# Mutations at the interface of a minibinder with ribosomal protein uS8

Target, small ribosomal subunit protein uS8 from Candidatus Wolfebacteria: MSYIQLLTKIKNASALHKETVRFPYSKLNEAVLTVLSTSEFIDSFEKKGKNPKKFFDIQLKYKNGQPAIQDVKFVSTPSRRLYVKKDEIRPIRQGYGTSVVSTSQGIMTGKESRTKKIGGQILFNIW

Starting design, a 68-residue minibinder: DEELLDRVLWFYMNKISPPSYKELKRAIEKYLREMGLSPEEIEELLHEFFKFVFEDLDEEEFERFRRR

Co-folded model of the target and the binder:
Amino acid sequence: MSYIQLLTKIKNASALHKETVRFPYSKLNEAVLTVLSTSEFIDSFEKKGKNPKKFFDIQLKYKNGQPAIQDVKFVSTPSRRLYVKKDEIRPIRQGYGTSVVSTSQGIMTGKESRTKKIGGQILFNIW
Amino acid sequence: DEELLDRVLWFYMNKISPPSYKELKRAIEKYLREMGLSPEEIEELLHEFFKFVFEDLDEEEFERFRRR
């Protein structure tokens, strides 16, 4: 299950004001969820179950009755044409959005990538 | 095919703000035709897409969406 599927599920469930989302485990998706949690786009998540059926229980976040996630735009495509250098990672909408970047040191925000001077593939933008 | 589903979801999340079920279905069908899929492949992927995207809706919620 890809991060594209994960983000689609989370955004749709938030728009319906669901409290939780269940999604199959993967190492990549765990790293993505960690960034979303620390960036306060979701409330929390827990890894549950046992092999081979590990999954996440994801607690969705709401602020003043509205989803914490306003929108998600994917930057990378399945063709993987959009690799950027560290100095080409740009703020979204005047700096209030967050880029989520895959680097050799893991999944992190665009701000973290710039601070660490690590290039990577921008997976998506979220605000 | 999981790769094709991801491409449709990419298109859905990035390009579509449809007002209705019929508009969403038509937009996805057009996108898939432009990719070169056969009518049978389009129907199969549409089924997979709607099952995935609207899995979290109960029957009442989905019917309200479909009627819009």
């Amino acid at each position: 299950m890809s991060y594209i599927q994960l983000l689609t599920k989370i955004k749709n469930a938030s728009a319906l004001h669901k409290e939780t989302v269940r999604f199959p485990y993967s190492k990549l998706n765990e790293a993505v969820l960690t960034v979303l949690s620390t960036s306060e786009f979701i409330d929390s998540f827990e890894k549950k179950g046992k092999n081979p059926k590990k999954f996440f229980d994801i607690q969705l976040k709401y602020k003043n009755g509205q989803p914490a996630i306003q929108d998600v735009k994917f930057v990378s495509t399945p063709s993987r044409r959009l690799y950027v250098k560290k100095d080409e990672i740009r703020p979204i909408r005047q700096g209030y959005g967050t880029s989520v970047v895959s680097t050799s040191q893991g999944i992190m925000t665009g701000k973290e990538s710039r601070t660490k001077k690590i290039g990577g593939q921008i997976l998506f933008n979220i605000w | 095919d999981e790769e094709l589903l991801d491409r449709v979801l990419w298109f859905y999340m990035n390009k579509i703000s449809p007002p209705s079920y019929k508009e969403l279905k038509r937009a996805i069908e057009k996108y898939l035709r432009e990719m070169g899929l056969s009518p049978e492949e389009i129907e199969e992927l549409l089924h997979e897409f709607f099952k995935f995207v609207f899995e979290d809706l109960d029957e009442e919620e989905f019917e309200r969406f479909r009627r819009r």

The site included a target helix (Q5 to L16), a strand (V72 to F74) and adjoining loops. Binder helix 1 lay against the helix and strand, while helix 3 and the residues after it contacted target K9, N12, L16 and K18. All structures and binding outcomes here were computed, and none was measured in an assay.

Each mutant was compared with the template, the best design up to that point. Mutations always refer to the binder.

## Helix 1 and its neighbours

The R7A/L9F/L57M mutant, built from the starting design, was predicted to be the stronger binder and became the template. Binder L9 had packed against target Q5, and the larger F9 ring also reached T8. A7 and M57 only grazed target P78 and L16, respectively, where their predecessors had packed. Binder F52 gained target M1 and F23, and binder E61 gained L16, although two backbone hydrogen bonds were lost. Wider nonpolar coverage may explain the gain, but no single mutation could be credited.

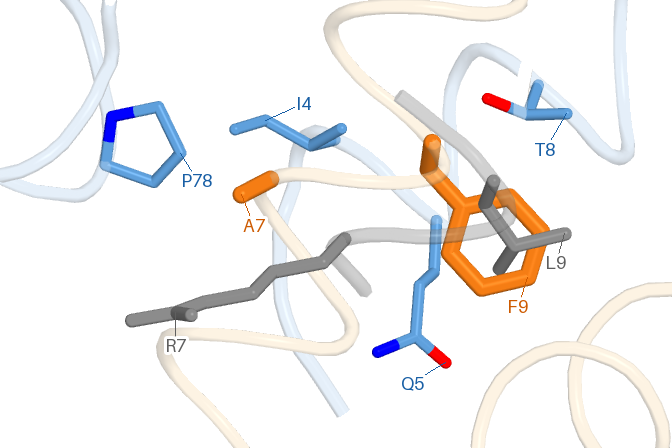
L9F and R7A near target Q5, T8 and P78, with old side chains in gray, new ones in orange and target residues in blue. Each close-up shows one of several predicted models, with close polar atoms joined by dashes; the text follows the consensus of the predictions, so the two can differ.

For F9I/F11R/M35Q, predicted binding strength fell sharply, and no reliable pose emerged. In the template, binder F9 had rested on target Q5 and T8, F11 on V84, and M35 on R81. Removing both rings and adding a charge beside a valine probably weakened this packing.

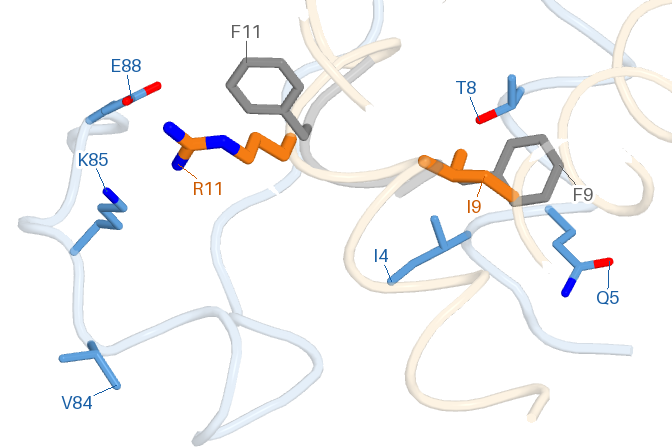
F9I and F11R near target Q5, T8 and V84.

E3Q/K30R was predicted to be detrimental to binding. Binder E3 had packed against and hydrogen-bonded to target S79, whereas neutral Q3 only brushed P78 and S79. Binder R30 kept the salt bridge to target E88 and avoided the lysine's close approach to positively charged K85. The lost hydrogen bond was the likelier cause.

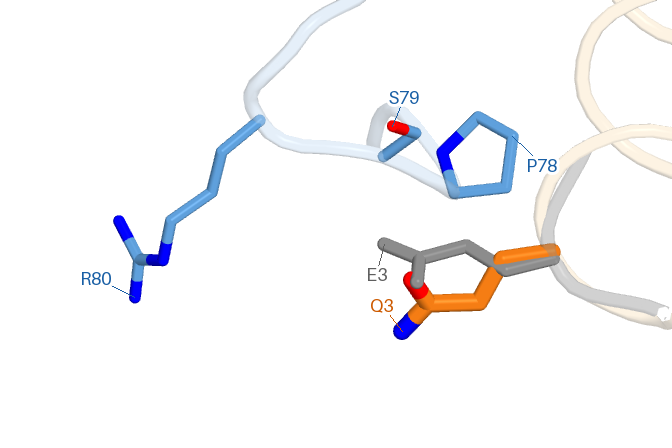
E3Q near target P78, S79 and R80.

## Helix 2 and the preceding loop

The I16V/K30R/Y31F mutant was modelled as binding more strongly than the template and replaced it. Binder V16 kept the backbone hydrogen bond to target E88 and the packing on E88 and I89, but no longer reached R90. Binder F31 covered target L82 and V84 as the tyrosine had, without a hydroxyl beside these nonpolar residues. R30 again paired with target E88 without crowding K85. Relieved repulsion may have helped, although K30R had now appeared in both a weaker and a stronger predicted binder.

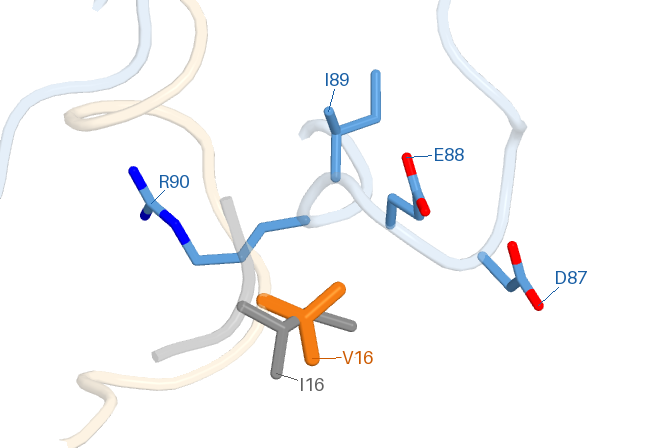
I16V near target E88, I89 and R90.

With K15Y/F31Y/E55D, computed binding weakened greatly. Binder K15 had formed a hydrogen bond from its backbone to target R90; Y15 packed on E88 instead. Binder Y31 still covered target L82 and V84, and D55 retained the salt bridge to K9. Binder R30, however, now lay near the like charge of target K85. These modest shifts did not fully explain the size of the loss.

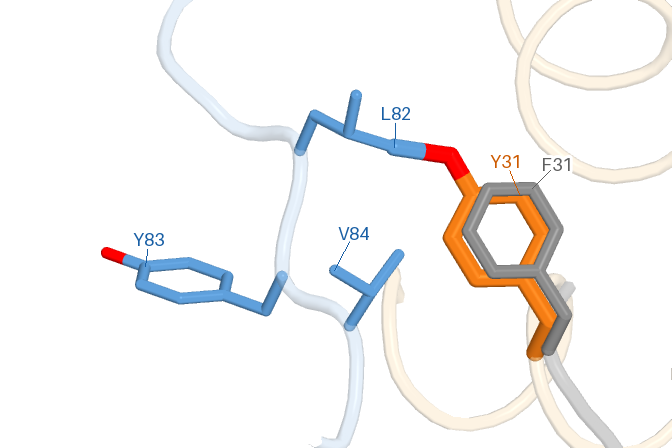
F31Y near target L82, Y83 and V84.

D6S/E34Y/D56N was predicted to be highly detrimental, and the complex could not be modelled with confidence. Binder D6 had hydrogen-bonded to target S2 and Q5 and packed on P78, while binder E34 and D56 had formed salt bridges with target K85 and K9. All three carboxylates were removed together, so their contributions could not be separated.

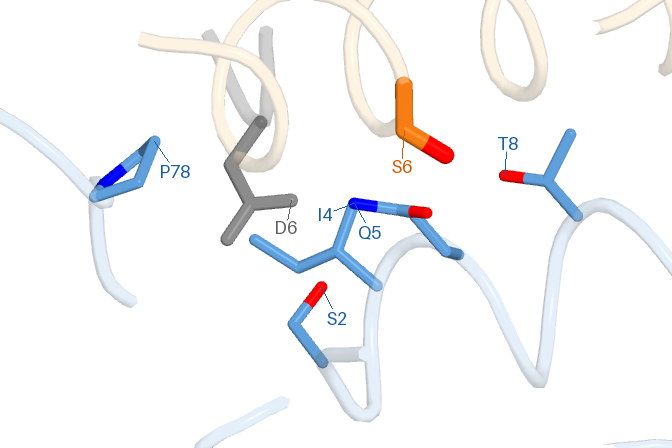
D6S near target S2, Q5 and P78, with the mutant laid onto the template's pose.

The K15H/F31Y/M35L mutant was the weaker predicted binder. Binder H15 preserved the backbone hydrogen bond to target R90, Y31 added target Y83 to its contacts, and L35 touched L82 as well as R81. The extra packing thus brought no net benefit. As in the previous mutant carrying F31Y, binder R30 approached target K85, which may have imposed an electrostatic cost.

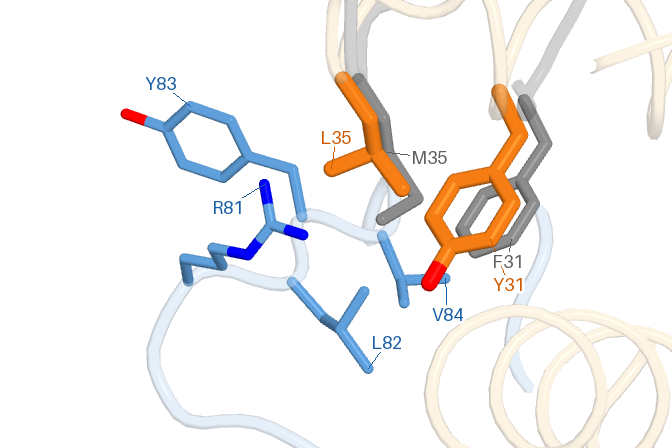
F31Y and M35L near target R81, L82, Y83 and V84.

## Contacts with the target helix and the R81 loop

For Y12F/E55D, the expected strength of binding decreased. Binder F12 still packed on target T8 but lacked the hydroxyl needed to keep the tyrosine's hydrogen bond to target N12. Binder D55 maintained the salt bridge to target K9, and the M35 backbone gained a hydrogen bond to R81. The missing hydroxyl was a plausible cause, though the shorter acid may also have contributed.

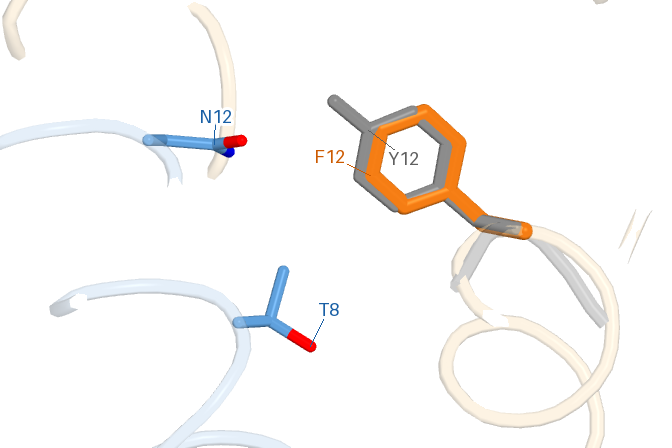
Y12F near target T8 and N12.

In the prediction, R30K/M35K was strongly detrimental. Binder K30 kept the salt bridge to target E88 but again sat close to K85. Binder K35 exchanged the methionine's packing on target R81 for hydrogen bonds to the backbone of R81 and Y83, and binder F11 lost contact with V84. The new polar contacts apparently could not offset lost packing and added positive charge beside a basic loop.

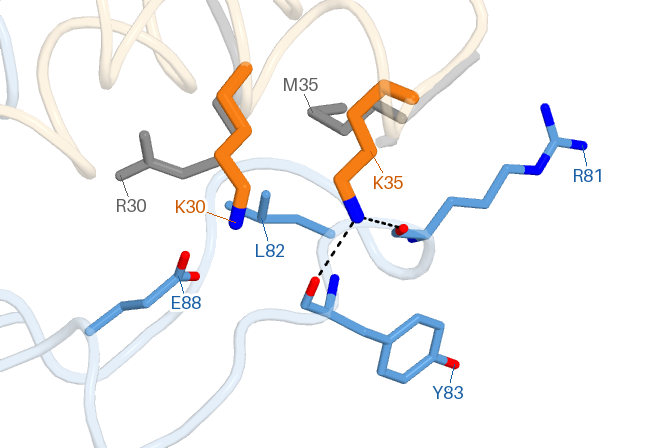
M35K and R30K near target R81, Y83 and E88.

The F9A/M13Y/R30D mutant was expected to bind far more weakly than the template and had no dependable pose. Binder M13 had fitted among target T8, K11, V72 and F74, a space that may not accept a rigid tyrosine. Alanine removed the ring covering target Q5 and T8, and aspartate put a negative charge where arginine had paired with target E88.

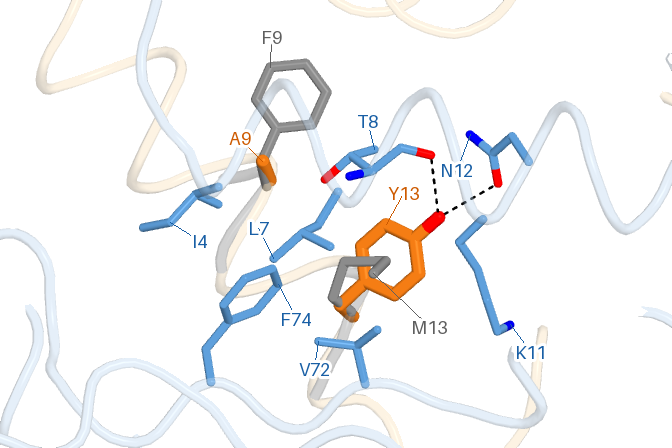
M13Y and F9A near target T8, K11, V72 and F74.

With E2R/F11Y/E61D, predicted binding dropped steeply, again leaving the pose uncertain. Binder E2 had made only marginal contact with target M1. Binder E61 had packed on target L16 and formed a salt bridge with K18, both harder for a shorter aspartate to reach, and F11Y added a hydroxyl to the ring lying on V84. Which change dominated was unresolved.

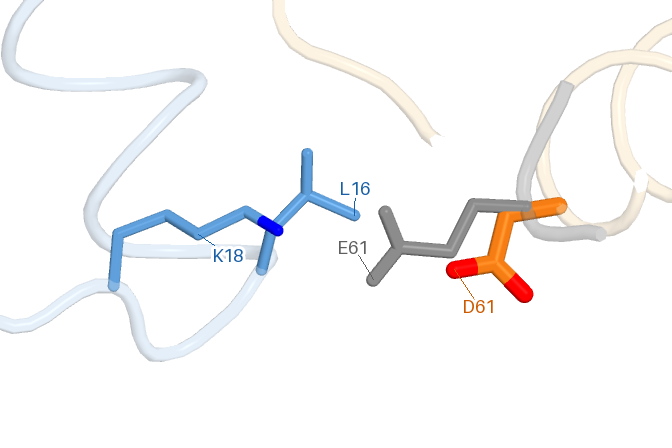
E61D near target L16 and K18, with the mutant laid onto the template's pose.

F9G/M13A was computed to be very detrimental to binding. Binder G9 made only glancing contacts, and A13 retained target F74 and the backbone hydrogen bond to R90 but lost T8, K11 and V72. Elsewhere, binder M57 gained target L16, but M35 lost R81, F52 lost T8, and the D56 salt bridge to K9 broke. The truncations probably left the interface underfilled, and glycine may also have destabilized helix 1.

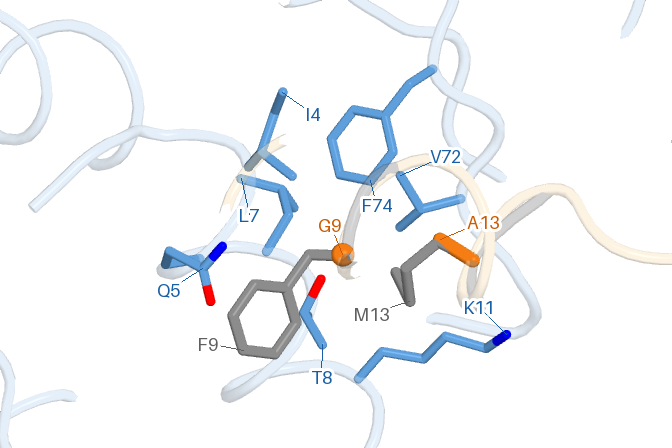
M13A and F9G near target Q5, T8, K11, V72 and F74.

The Y12N/N14R/M35L mutant was a much weaker binder by prediction, and its placement was unreliable. Binder N14 had packed on target K73, F74 and I89 and hydrogen-bonded to the backbones of F74 and R90. A long, charged arginine probably fitted poorly in this confined position. Y12N also removed the ring from target T8, while M35L altered the side chain lying on R81.

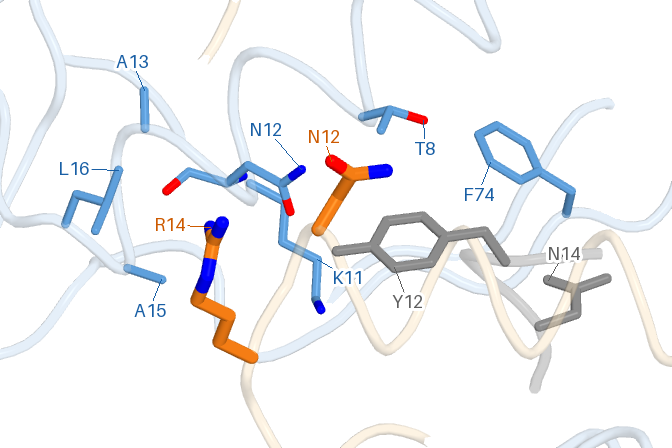
N14R and Y12N near target T8, K11, N12 and F74, with the mutant laid onto the template's pose.

## The loop after helix 3 and the helix 1 face

For E2N/D56I, predicted binding strength rose, and this mutant became the template. Binder N2 made no persistent contact, where E2 had hardly made any. Binder I56 gave up the aspartate's salt bridge to target K9 but packed on K9, N12, A13 and L16, keeping the backbone hydrogen bond to K18. Binder V16 lost contact with target I89. Covering this partly nonpolar patch probably outweighed the lost charge pair, especially as binder E55 still engaged K9, although D56I was not tested alone.

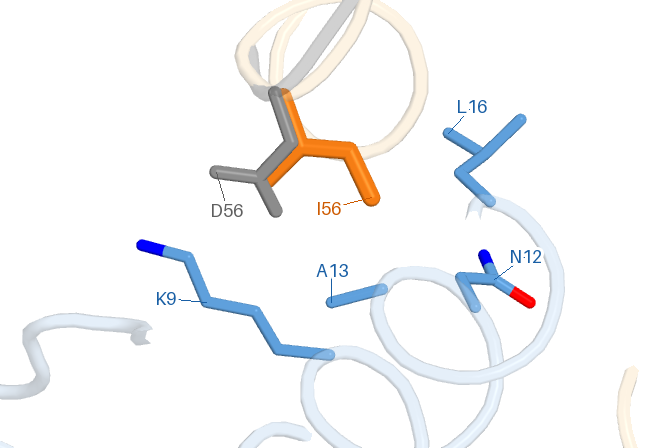
D56I near target K9, N12, A13 and L16.

F11L/L37P/E55N was modelled as severely detrimental. Binder L11 only skimmed target L82 and V84, P37 lost a marginal contact with R81, and N55 no longer engaged K9. Binder F52 and E61 also lost packing on target T8 and L16, respectively. With isoleucine at binder position 56, E55N removed the remaining salt bridge to target K9, which may have compounded the poorer packing.

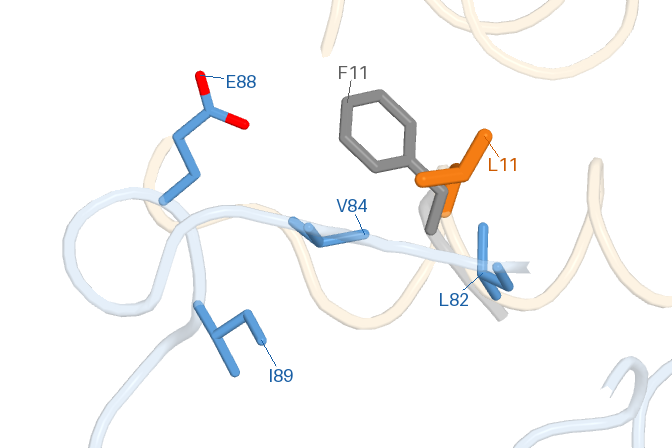
F11L near target L82, V84, E88 and I89.

The E3D/F9M/Y12W mutant was predicted to be by far the weaker binder. The shorter binder D3 lost target S79, M9 kept Q5 but not T8, and W12 kept T8 but neither packed on nor hydrogen-bonded to target N12. Binder M13 and F52 also lost target V72 and F23, respectively. Even chemically similar replacements thus appeared to disturb the fit of helix 1.

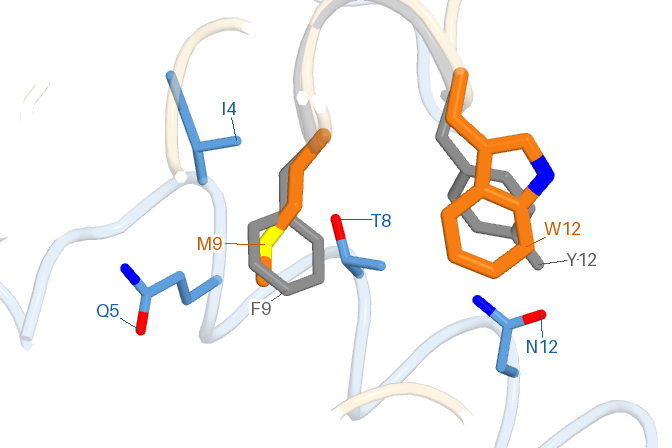
F9M and Y12W near target Q5, T8 and N12.

With F9M/K15F/I56S, computed binding strength declined steeply. Binder M9 this time reached both target Q5 and T8, and F15 packed on E88, as did binder F11 and V16. Binder S56 retained the backbone hydrogen bond to target K18 but none of the isoleucine's packing, and binder E61 lost target L16. The result was consistent with a need to cover the patch around target A13 and L16.

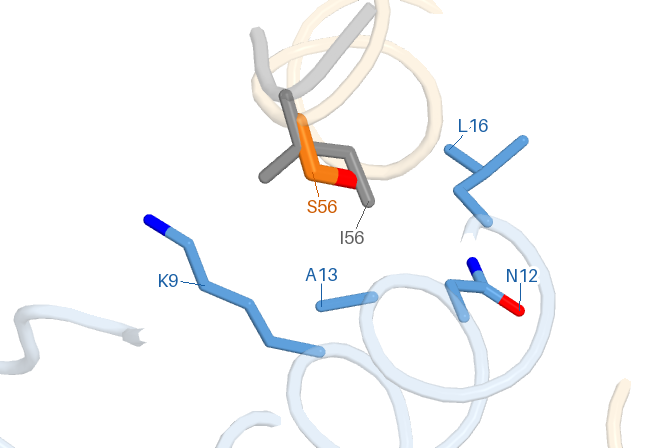
I56S near target K9, N12, A13 and L16.

M13Q/N14A/V16N was expected to be highly detrimental and yielded no credible pose. Glutamine placed a polar amide where binder M13 had met target V72 and F74. Alanine could not supply the side-chain hydrogen bond from binder N14 to the target F74 backbone, and V16N may have disturbed the loop that paired with the target E88 backbone.

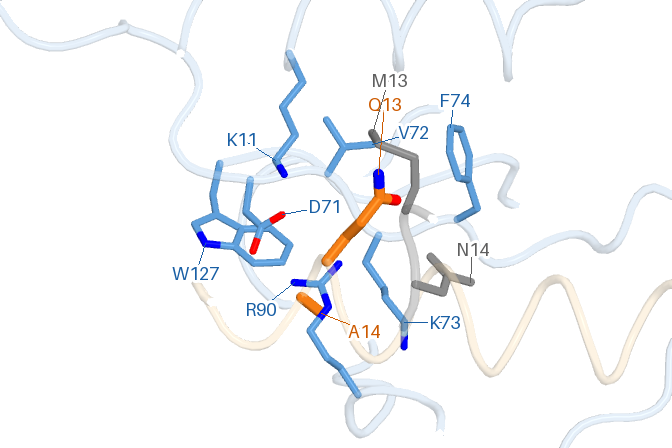
M13Q and N14A near target K11, V72, F74 and R90, with the mutant laid onto the template's pose.

## The resulting interface

The best design carried E2N, R7A, L9F, I16V, K30R, Y31F, D56I and L57M. It was predicted to bind far better than the starting design, with a confidently modelled interface.

Final design: DNELLDAVFWFYMNKVSPPSYKELKRAIERFLREMGLSPEEIEELLHEFFKFVFEIMDEEEFERFRRR

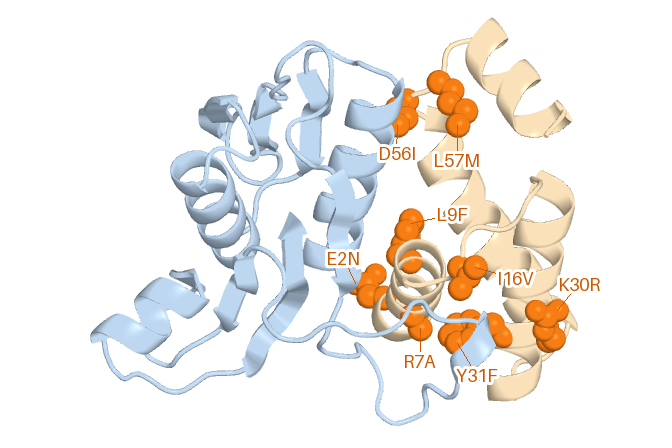
The final complex, with the target in pale blue, the binder in pale orange and side chains that differ from the start as orange spheres.

Because mutations were made in groups, the preferences at individual positions remained inferences. The predictions favored a large nonpolar face on binder helix 1: F9 over target Q5 and T8, F11 on V84, and a flexible M13 among T8, K11, V72 and F74. Binder W10, which spanned target F74 to I89, and F52, on the target helix, also packed extensively but were never varied. Nonpolar side chains were likewise favored at binder F31 and M35, against target L82 and R81, and at I56, over target K9, N12, A13 and L16.

Around this core, the predictions favored polar groups of the right reach. Binder E3 and D6 hydrogen-bonded to target S79 and to S2 and Q5, Y12 to target N12, and N14 to the F74 backbone. Binder R30, E55 and E61 formed salt bridges with target E88, K9 and K18, respectively. The changes to avoid, on these predictions, were smaller or more polar residues at the packed positions, shortened acids, loss of the Y12 hydroxyl, and positive charge crowding target R81 or K85.